# Antibody Fv variants against a DUF2000 domain-containing protein

The target was a DUF2000 domain-containing protein, and the sequence used may represent a single domain of it.

Target sequence: MEKYQKKLVAVLNKQIEVGTVMNVLAHMAVGLGASVENKDELRLIDYVDADGNSHANISELPFIILKAENSNQLRELRKELIKRNVHFVDFPDFIKSIGTFESPEKSRQVKEENIEYYGIAIFDDWDIVTELTKKFSLWK

The binding site combined helix, loop and strand surfaces, and the binder was an antibody Fv. HC and LC mark its heavy- and light-chain residues, numbered sequentially along each chain. Residues without either label belong to the target.

Starting design: VH: QVQLVQSGAEVKKPGASVKVSCKASGYTFTRYIIHWVRQAPGQGLEWMGYIEPYNGDTKYNEKFRGKATMTSDTSASTAYMELSSLRSDDTAVYYCARSYLNQKYFLYWGQGTTVTVSS VL: DIVMTQSPSTLSASVGDRVTITCKASQDIFRVLAWYQQKPGKAPKLLISDAKSLRSGVPSRFSGSGSGTEFTLTISSLQPDDFATYFCQQLLEYPLTFGQGTKLEIK

Co-folded model of the target and the binder:
């Protein structure tokens, strides 16, 4: 059985309202995909239906959605991802609370220790990502 | 095109200070980290520290604590490194280099600024 | 601090040779290692990231291998443009540290 070389995972804060968490996931997915250097690794393909219609740019990779108990688990995961040079995108709470037009100025007033993390999206080596995310359970 | 253009060569006397600039273009300056790297004549590379332009946070190699001060001006898309109390052994080429926050390899480098300290 | 030790310090080779440069880390750095090429009077150029990932625009004759504490840079068929000094760099922990360099000279 062929193994995937890279793993696509999101770890989401289970304490955040589901509609908000879905929005967070979508934003992180855009940033994660756009920041991949070799786009071929995303394995985007065109699916053609029985009527010949194309449904383009769908990744064939599994996108695994996991849950974290709280922000601190995400904070600790983020520290390890940075240390090991793993490709990820995170979503700190101040993005939602500050607003898009004021984010750069207001974000400078937020210390990292006071951030509530809503999620992290990861795309990197399968074995490394599996090791770093093995303690998180599937979002059910 | 991503480009880092550094200020020109400097000749200084011992005890003086120097401020090297690194002007960024072709990308959003606040989204990346600027590192400073030293290379003494005929020697290898030494990482000196970084600045995060987004929030002004710095991290220094302990060897250069008190010697180097790193700042940035986001409105000018420019990073600065000031070296104080110059000595002859501060003679080197000083590079700026850019990295991602999450991936620390240095893909883009400035051309280098030669600082010569002589009596 | 993580010490990076390169060998050899100087390497003499002819065009067409296969060359290998070794870099040892004083502790496990997983894959978090980059290779740079530097020509006299120029800034370093990133060749390889994460031990094995060849950067865009770098010739395929360059390759990286290794993980943990021992890493190699290989040039499969040396070209005139490849005579330069090569540095490894660990990126796991601050301070970020470079190997002392390997000067590749024409024989």

The site centred on target I82, K83 and R84 at the end of a helix, the following loop of N85, V86 and H87, and strand residue F88. Around this stretch lay S35, E37, R78, R108, D124, D125 and I128. Every structure and binding outcome described here came from computation rather than experiment.

## The light chain around R84, E37 and D124

In trial 1, LC F30I was a predicted loss for binding relative to the starting design, which served as the current lead. LC F30, in CDR-L1, had packed against target R84. An aromatic ring offers arginine a flat face that branched isoleucine lacks, which may explain the loss, but the variant could not be placed reliably on the target. Phenylalanine was retained.

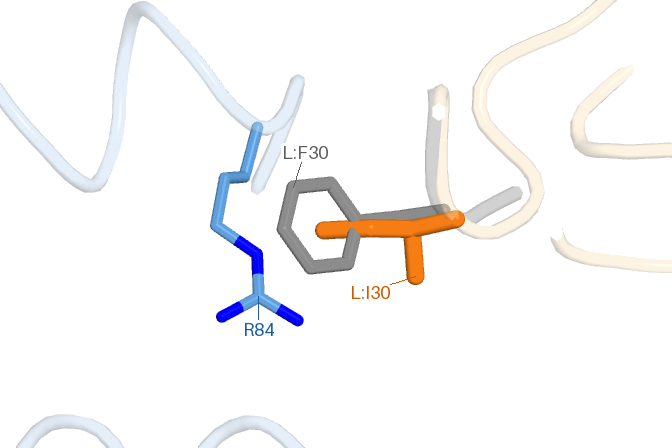
LC F30I near target R84, with the variant laid onto the earlier design's pose; close-ups show the old side chain in gray, the new one in orange and target residues in blue. Each close-up shows one of several predicted models, with close polar atoms joined by dashes; the text counts only contacts that most of the models share.

In trial 2, LC R55Y produced looser predicted binding than the current lead. LC R55, in CDR-L2, had formed a salt bridge with target E37. The tyrosine variant's binding geometry was uncertain, but a neutral side chain cannot supply that charge pairing, and this was the likely cost. Arginine stayed.

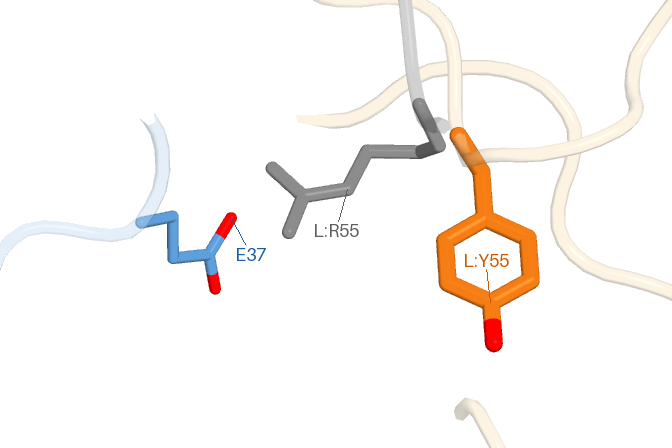
LC R55Y beside target E37.

Trial 3 made LC V32Q, and the binding outlook was likely negative. LC V32, in CDR-L1, had rested against target R84 and N85. No dependable model of the new complex emerged, so it was only an inference that the longer, polar glutamine fitted poorly into a space suited to a compact nonpolar group. The replacement was dropped.

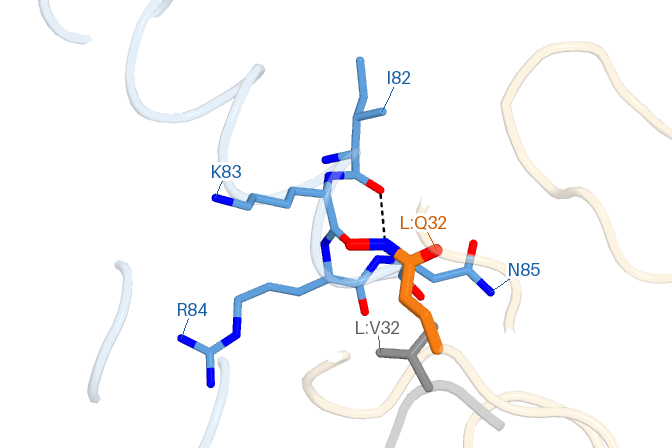
LC V32Q with target I82, K83, R84 and N85.

The LC R31I variant of trial 4 was predicted to be a weaker binder than the current lead. LC R31, also in CDR-L1, had paired with the carboxylate of target D124 and packed against I128. Isoleucine could in principle supply packing but no salt bridge, although its contacts could not be assigned with confidence. The starting design remained the current lead.

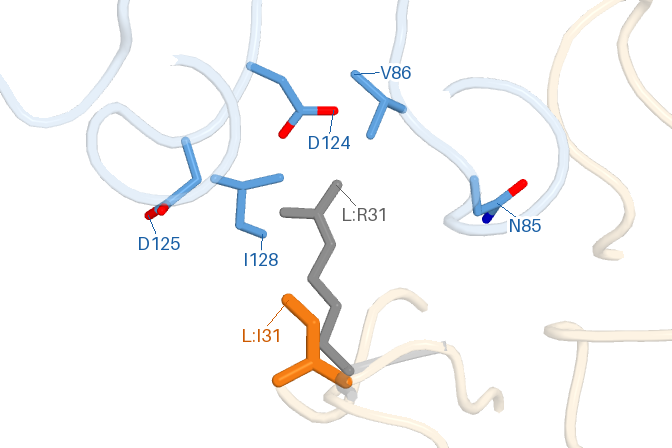
LC R31I, laid onto the earlier design's pose, with target N85, V86, D124, D125 and I128.

## CDR-L3 and CDR-H3 along the helix end and loop

In trial 5, LC L92Y was a computed gain for binding. Leucine at this CDR-L3 position had packed against target K83 and R84, whereas tyrosine packed against K83 alone. A broad ring may cover the hydrocarbon stem of lysine better, though the contacts did not themselves explain the gain. LC L92Y was carried forward.

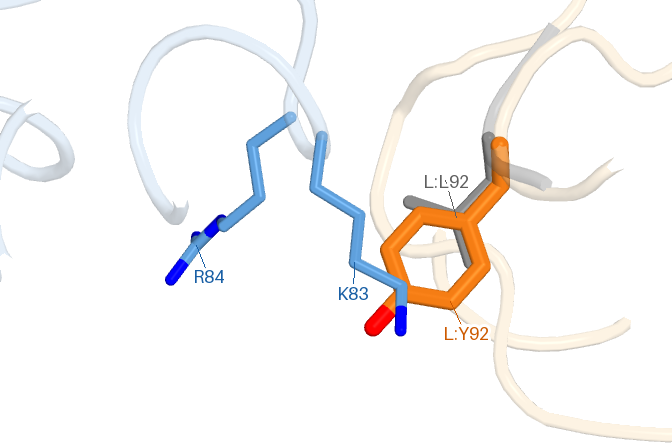
LC L92Y beside target K83 and R84.

In trial 6, HC Q103R produced tighter predicted binding than the current lead. HC Q103, in CDR-H3, had only grazed target N85, V86 and H87. Arginine packed against H87 and hydrogen-bonded to the backbone of S35. Its longer reach and hydrogen-donating tip probably turned a marginal position into a useful one, and HC Q103R joined the current lead.

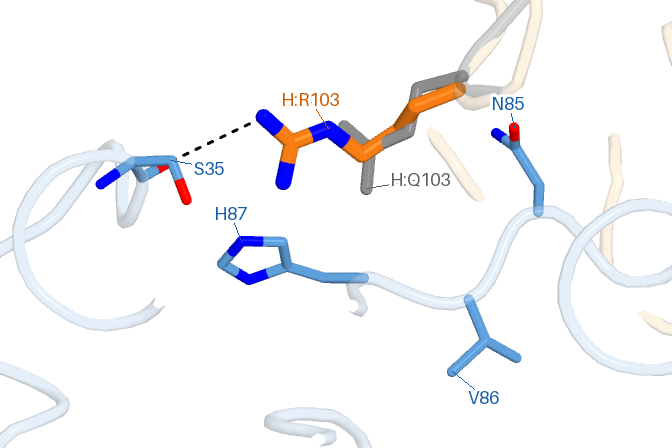
HC Q103R with target S35, N85, V86 and H87.

Trial 7 made the reversion LC Y92L, with a likely negative binding outlook. Both side chains packed against target K83, and the variant added packing between HC Y54 and target P104. The contacts again left the difference unexplained, but tyrosine had now been favored over leucine in two backgrounds. It was kept.

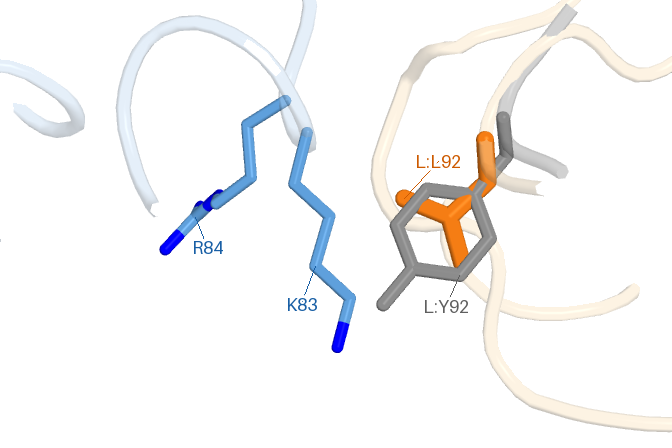
LC Y92L beside target K83 and R84.

The HC N102H variant of trial 8 was about level with the current lead in predicted binding. HC N102, in CDR-H3, had engaged target F88 in the starting design but by now only brushed R78, I82 and N85. Histidine hydrogen-bonded to R78 and packed against I82 and F88.

Elsewhere, HC Y54 gained a hydrogen bond to the backbone of target P104, and the HC N55 backbone gained one to R108, while HC K104 lost its bond to the I82 backbone. These changes may have offset one another. Asparagine stayed.

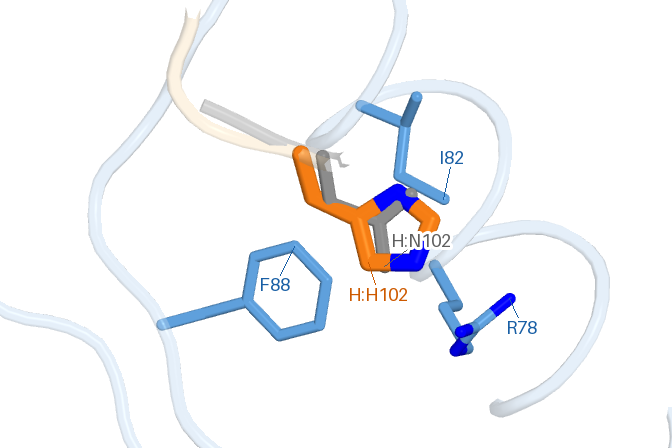
HC N102H with target R78, I82 and F88.

In trial 9, HC Y105Q was a predicted gain for binding. Tyrosine at this CDR-H3 position had hydrogen-bonded to target E37, and glutamine bonded to N85 instead. Its neighbours also gained contacts: HC L101 packed against I82, HC N102 hydrogen-bonded to the V86 backbone, and HC K104 to the K83 backbone. The slimmer side chain may have let the whole loop settle more closely onto the target. HC Y105Q was carried forward.

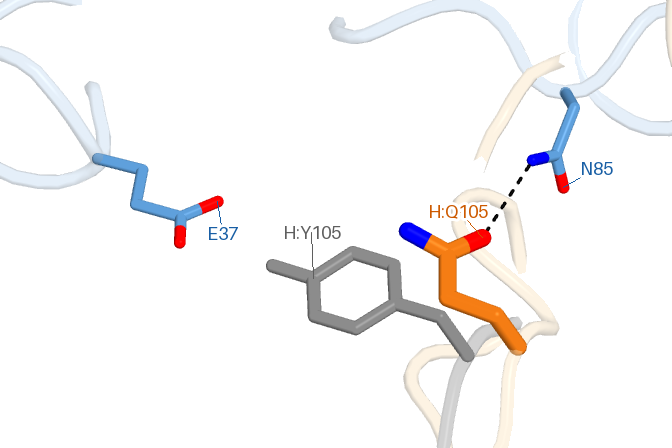
HC Y105Q with target E37 and N85.

In trial 10, LC E93D produced modelled binding roughly equivalent to that of the current lead. LC E93, in CDR-L3, had both packed against target K83 and formed a salt bridge with it. The shorter aspartate kept only the salt bridge, suggesting that charge mattered more here than length. Glutamate was retained.

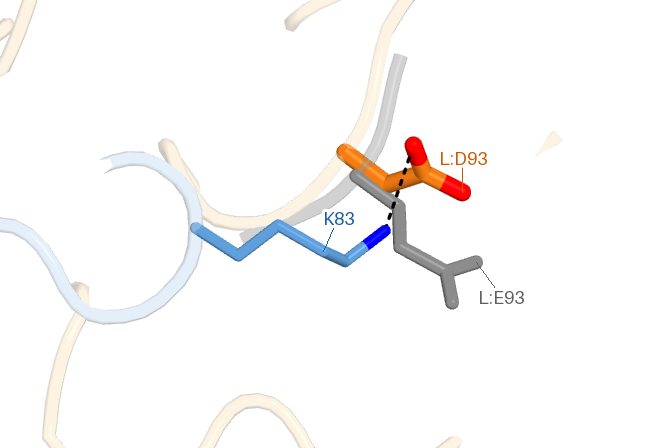
LC E93D beside target K83.

Trial 11 made HC Q105N, and the computed binding outlook was strongly negative. Asparagine still hydrogen-bonded to target N85, but the neighbouring contacts that had arrived with glutamine disappeared: HC L101 with I82, HC N102 with the V86 backbone and HC K104 with the K83 backbone. Reaching N85 with a side chain one methylene shorter may have pulled the loop out of position. Glutamine stayed, apparently offering a fit that neither bulky tyrosine nor short asparagine matched.

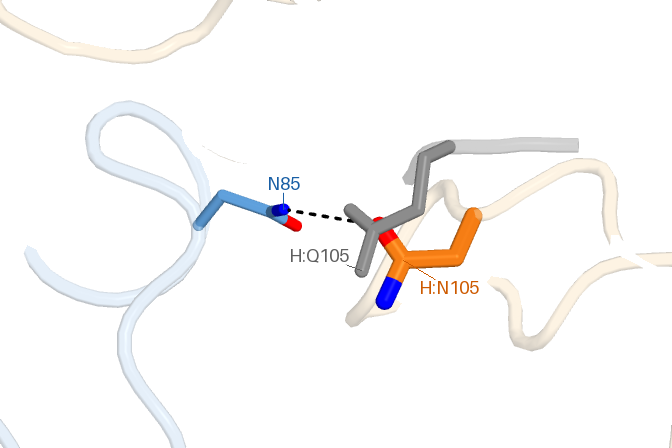
HC Q105N beside target N85.

## CDR-L1 and CDR-H3 around R84 and I82

The LC F30Q variant of trial 12 was modelled as a weaker binder than the current lead. Glutamine preserved packing against target R84 and added a hydrogen bond to it, while HC R103 gained one to the N85 backbone. The extra bonds did not account for the outcome. Together with the isoleucine result, it suggested that R84 was better served by an aromatic face than by an aliphatic or polar partner. LC F30 was kept.

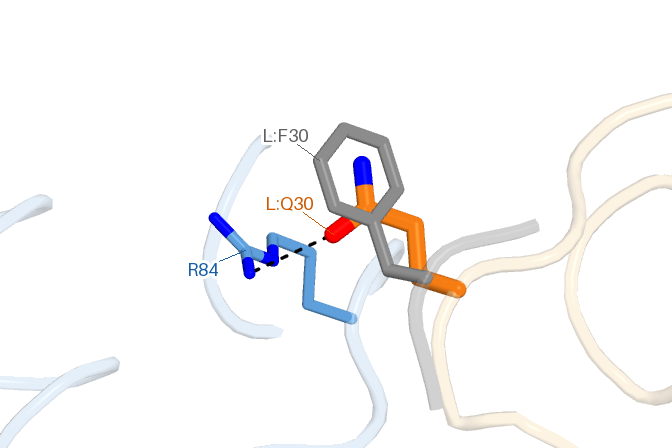
LC F30Q beside target R84.

In trial 13, HC N102H was a predicted loss for binding. In the current lead, asparagine now packed against target I82 and F88 and hydrogen-bonded to the V86 backbone. Histidine kept the packing but lost the bond, and HC L101 lost its contact with I82. The replacement had been neutral when asparagine was loosely engaged, so it probably became costly once there was a well-seated loop to disturb. It was not adopted.

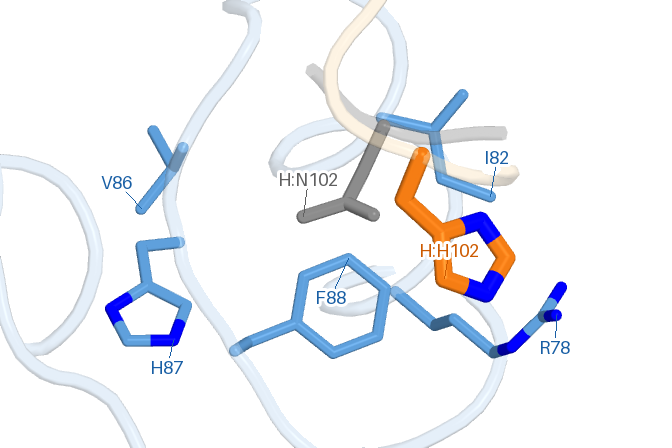
HC N102H with target R78, I82, V86, H87 and F88.

In trial 14, LC V32Q produced far looser predicted binding than the current lead. Valine had still been packed against target R84 and N85, and the glutamine variant again gave no trustworthy arrangement of the complex. A loss in both backgrounds supported the inference that this spot had little tolerance for a longer, polar side chain. Valine remained.

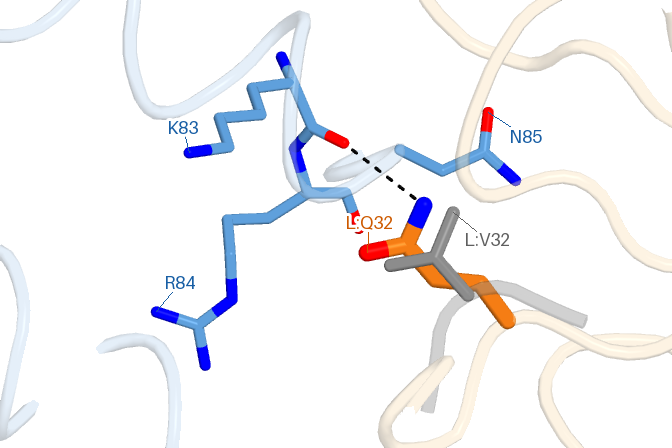
LC V32Q with target K83, R84 and N85.

Trial 15 made the charge reversal LC R31E, with a likely negative binding outlook. Arginine had formed a salt bridge with target D124, hydrogen-bonded to the N85 backbone and packed against I128. Glutamate kept the I128 packing and paired with R84 instead, while HC R103 picked up the bonds to D124 and the N85 backbone.

However, LC D50 now sat close to the like-charged D124, and HC L101 no longer packed against I82. LC R31 may therefore have helped balance an acidic patch, which neither glutamate nor isoleucine could do. It was retained.

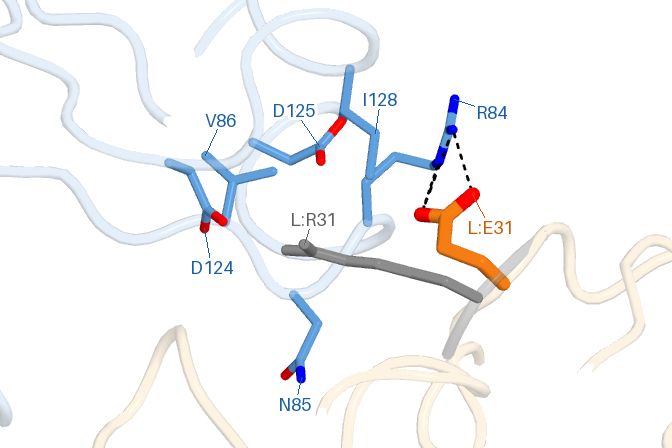
LC R31E with target R84, N85, V86, D124, D125 and I128.

The HC L101G variant of trial 16 was predicted to be a much weaker binder than the current lead. Leucine at this CDR-H3 position had packed against target I82, whereas glycine made no persistent contact. HC N102 lost its I82 packing and its bond to the V86 backbone, and HC K104 lost its bond to the K83 backbone.

New packing of HC N55 against R108 and HC Y100 against E37 did not compensate, nor did a hydrogen bond from HC N102 to the F88 backbone. Glycine probably both removed a hydrophobic anchor and made the loop more flexible. Leucine was kept.

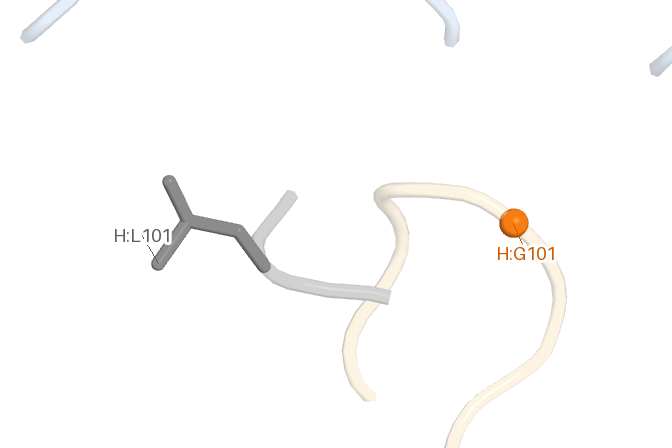
HC L101G, with the old binder laid onto the new pose and no target residue close enough to be drawn.

## The interface as a whole

The best design of the series carried LC L92Y + HC Q103R + HC Y105Q. Its predicted binding was far better than that of the starting design, and its interface was modelled with moderate confidence.

Final design: VH: QVQLVQSGAEVKKPGASVKVSCKASGYTFTRYIIHWVRQAPGQGLEWMGYIEPYNGDTKYNEKFRGKATMTSDTSASTAYMELSSLRSDDTAVYYCARSYLNRKQFLYWGQGTTVTVSS VL: DIVMTQSPSTLSASVGDRVTITCKASQDIFRVLAWYQQKPGKAPKLLISDAKSLRSGVPSRFSGSGSGTEFTLTISSLQPDDFATYFCQQLYEYPLTFGQGTKLEIK

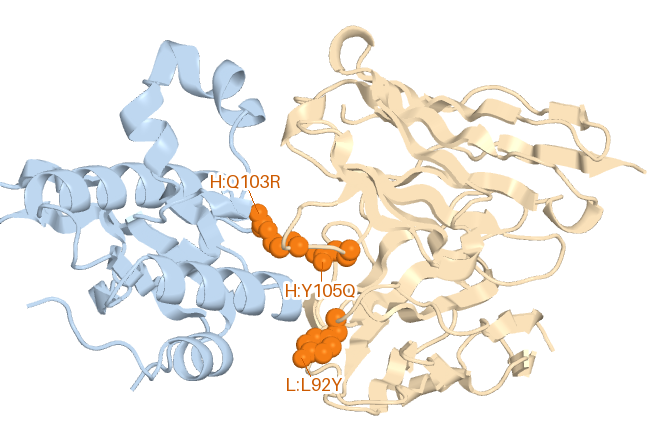
The whole final complex, with the target in pale blue, the binder in pale orange and side chains that differ from the start as orange spheres.

The predictions favored a CDR-H3 seated closely along target I82 to F88. That meant hydrophobic HC L101 against I82, the small amide of HC N102 at the V86 backbone, long HC R103 reaching H87 and the S35 backbone, and HC Q105 bonding to N85. HC K104 also bonded to this stretch, as did LC D50 at N85, and the HC Y54 backbone bonded to R108, but those positions were not varied.

On the light chain, the predictions favored aromatic rings against the target's basic side chains, with LC F30 on R84 and LC Y92 on K83, and compact LC V32 against R84 and N85. They also favored complementary charges: LC R31 for D124 and LC R55 for E37. At LC position 93, either acidic residue served K83 about equally well.

The replacements to avoid were those that removed either of these light-chain arginines, took the ring from LC F30, put glutamine at LC position 32, or disturbed the seated CDR-H3, as HC L101G, HC N102H and HC Q105N appeared to do. An added or preserved hydrogen bond was not enough by itself, and the predictions generally favored side chains that also let their neighbours stay in contact with the target.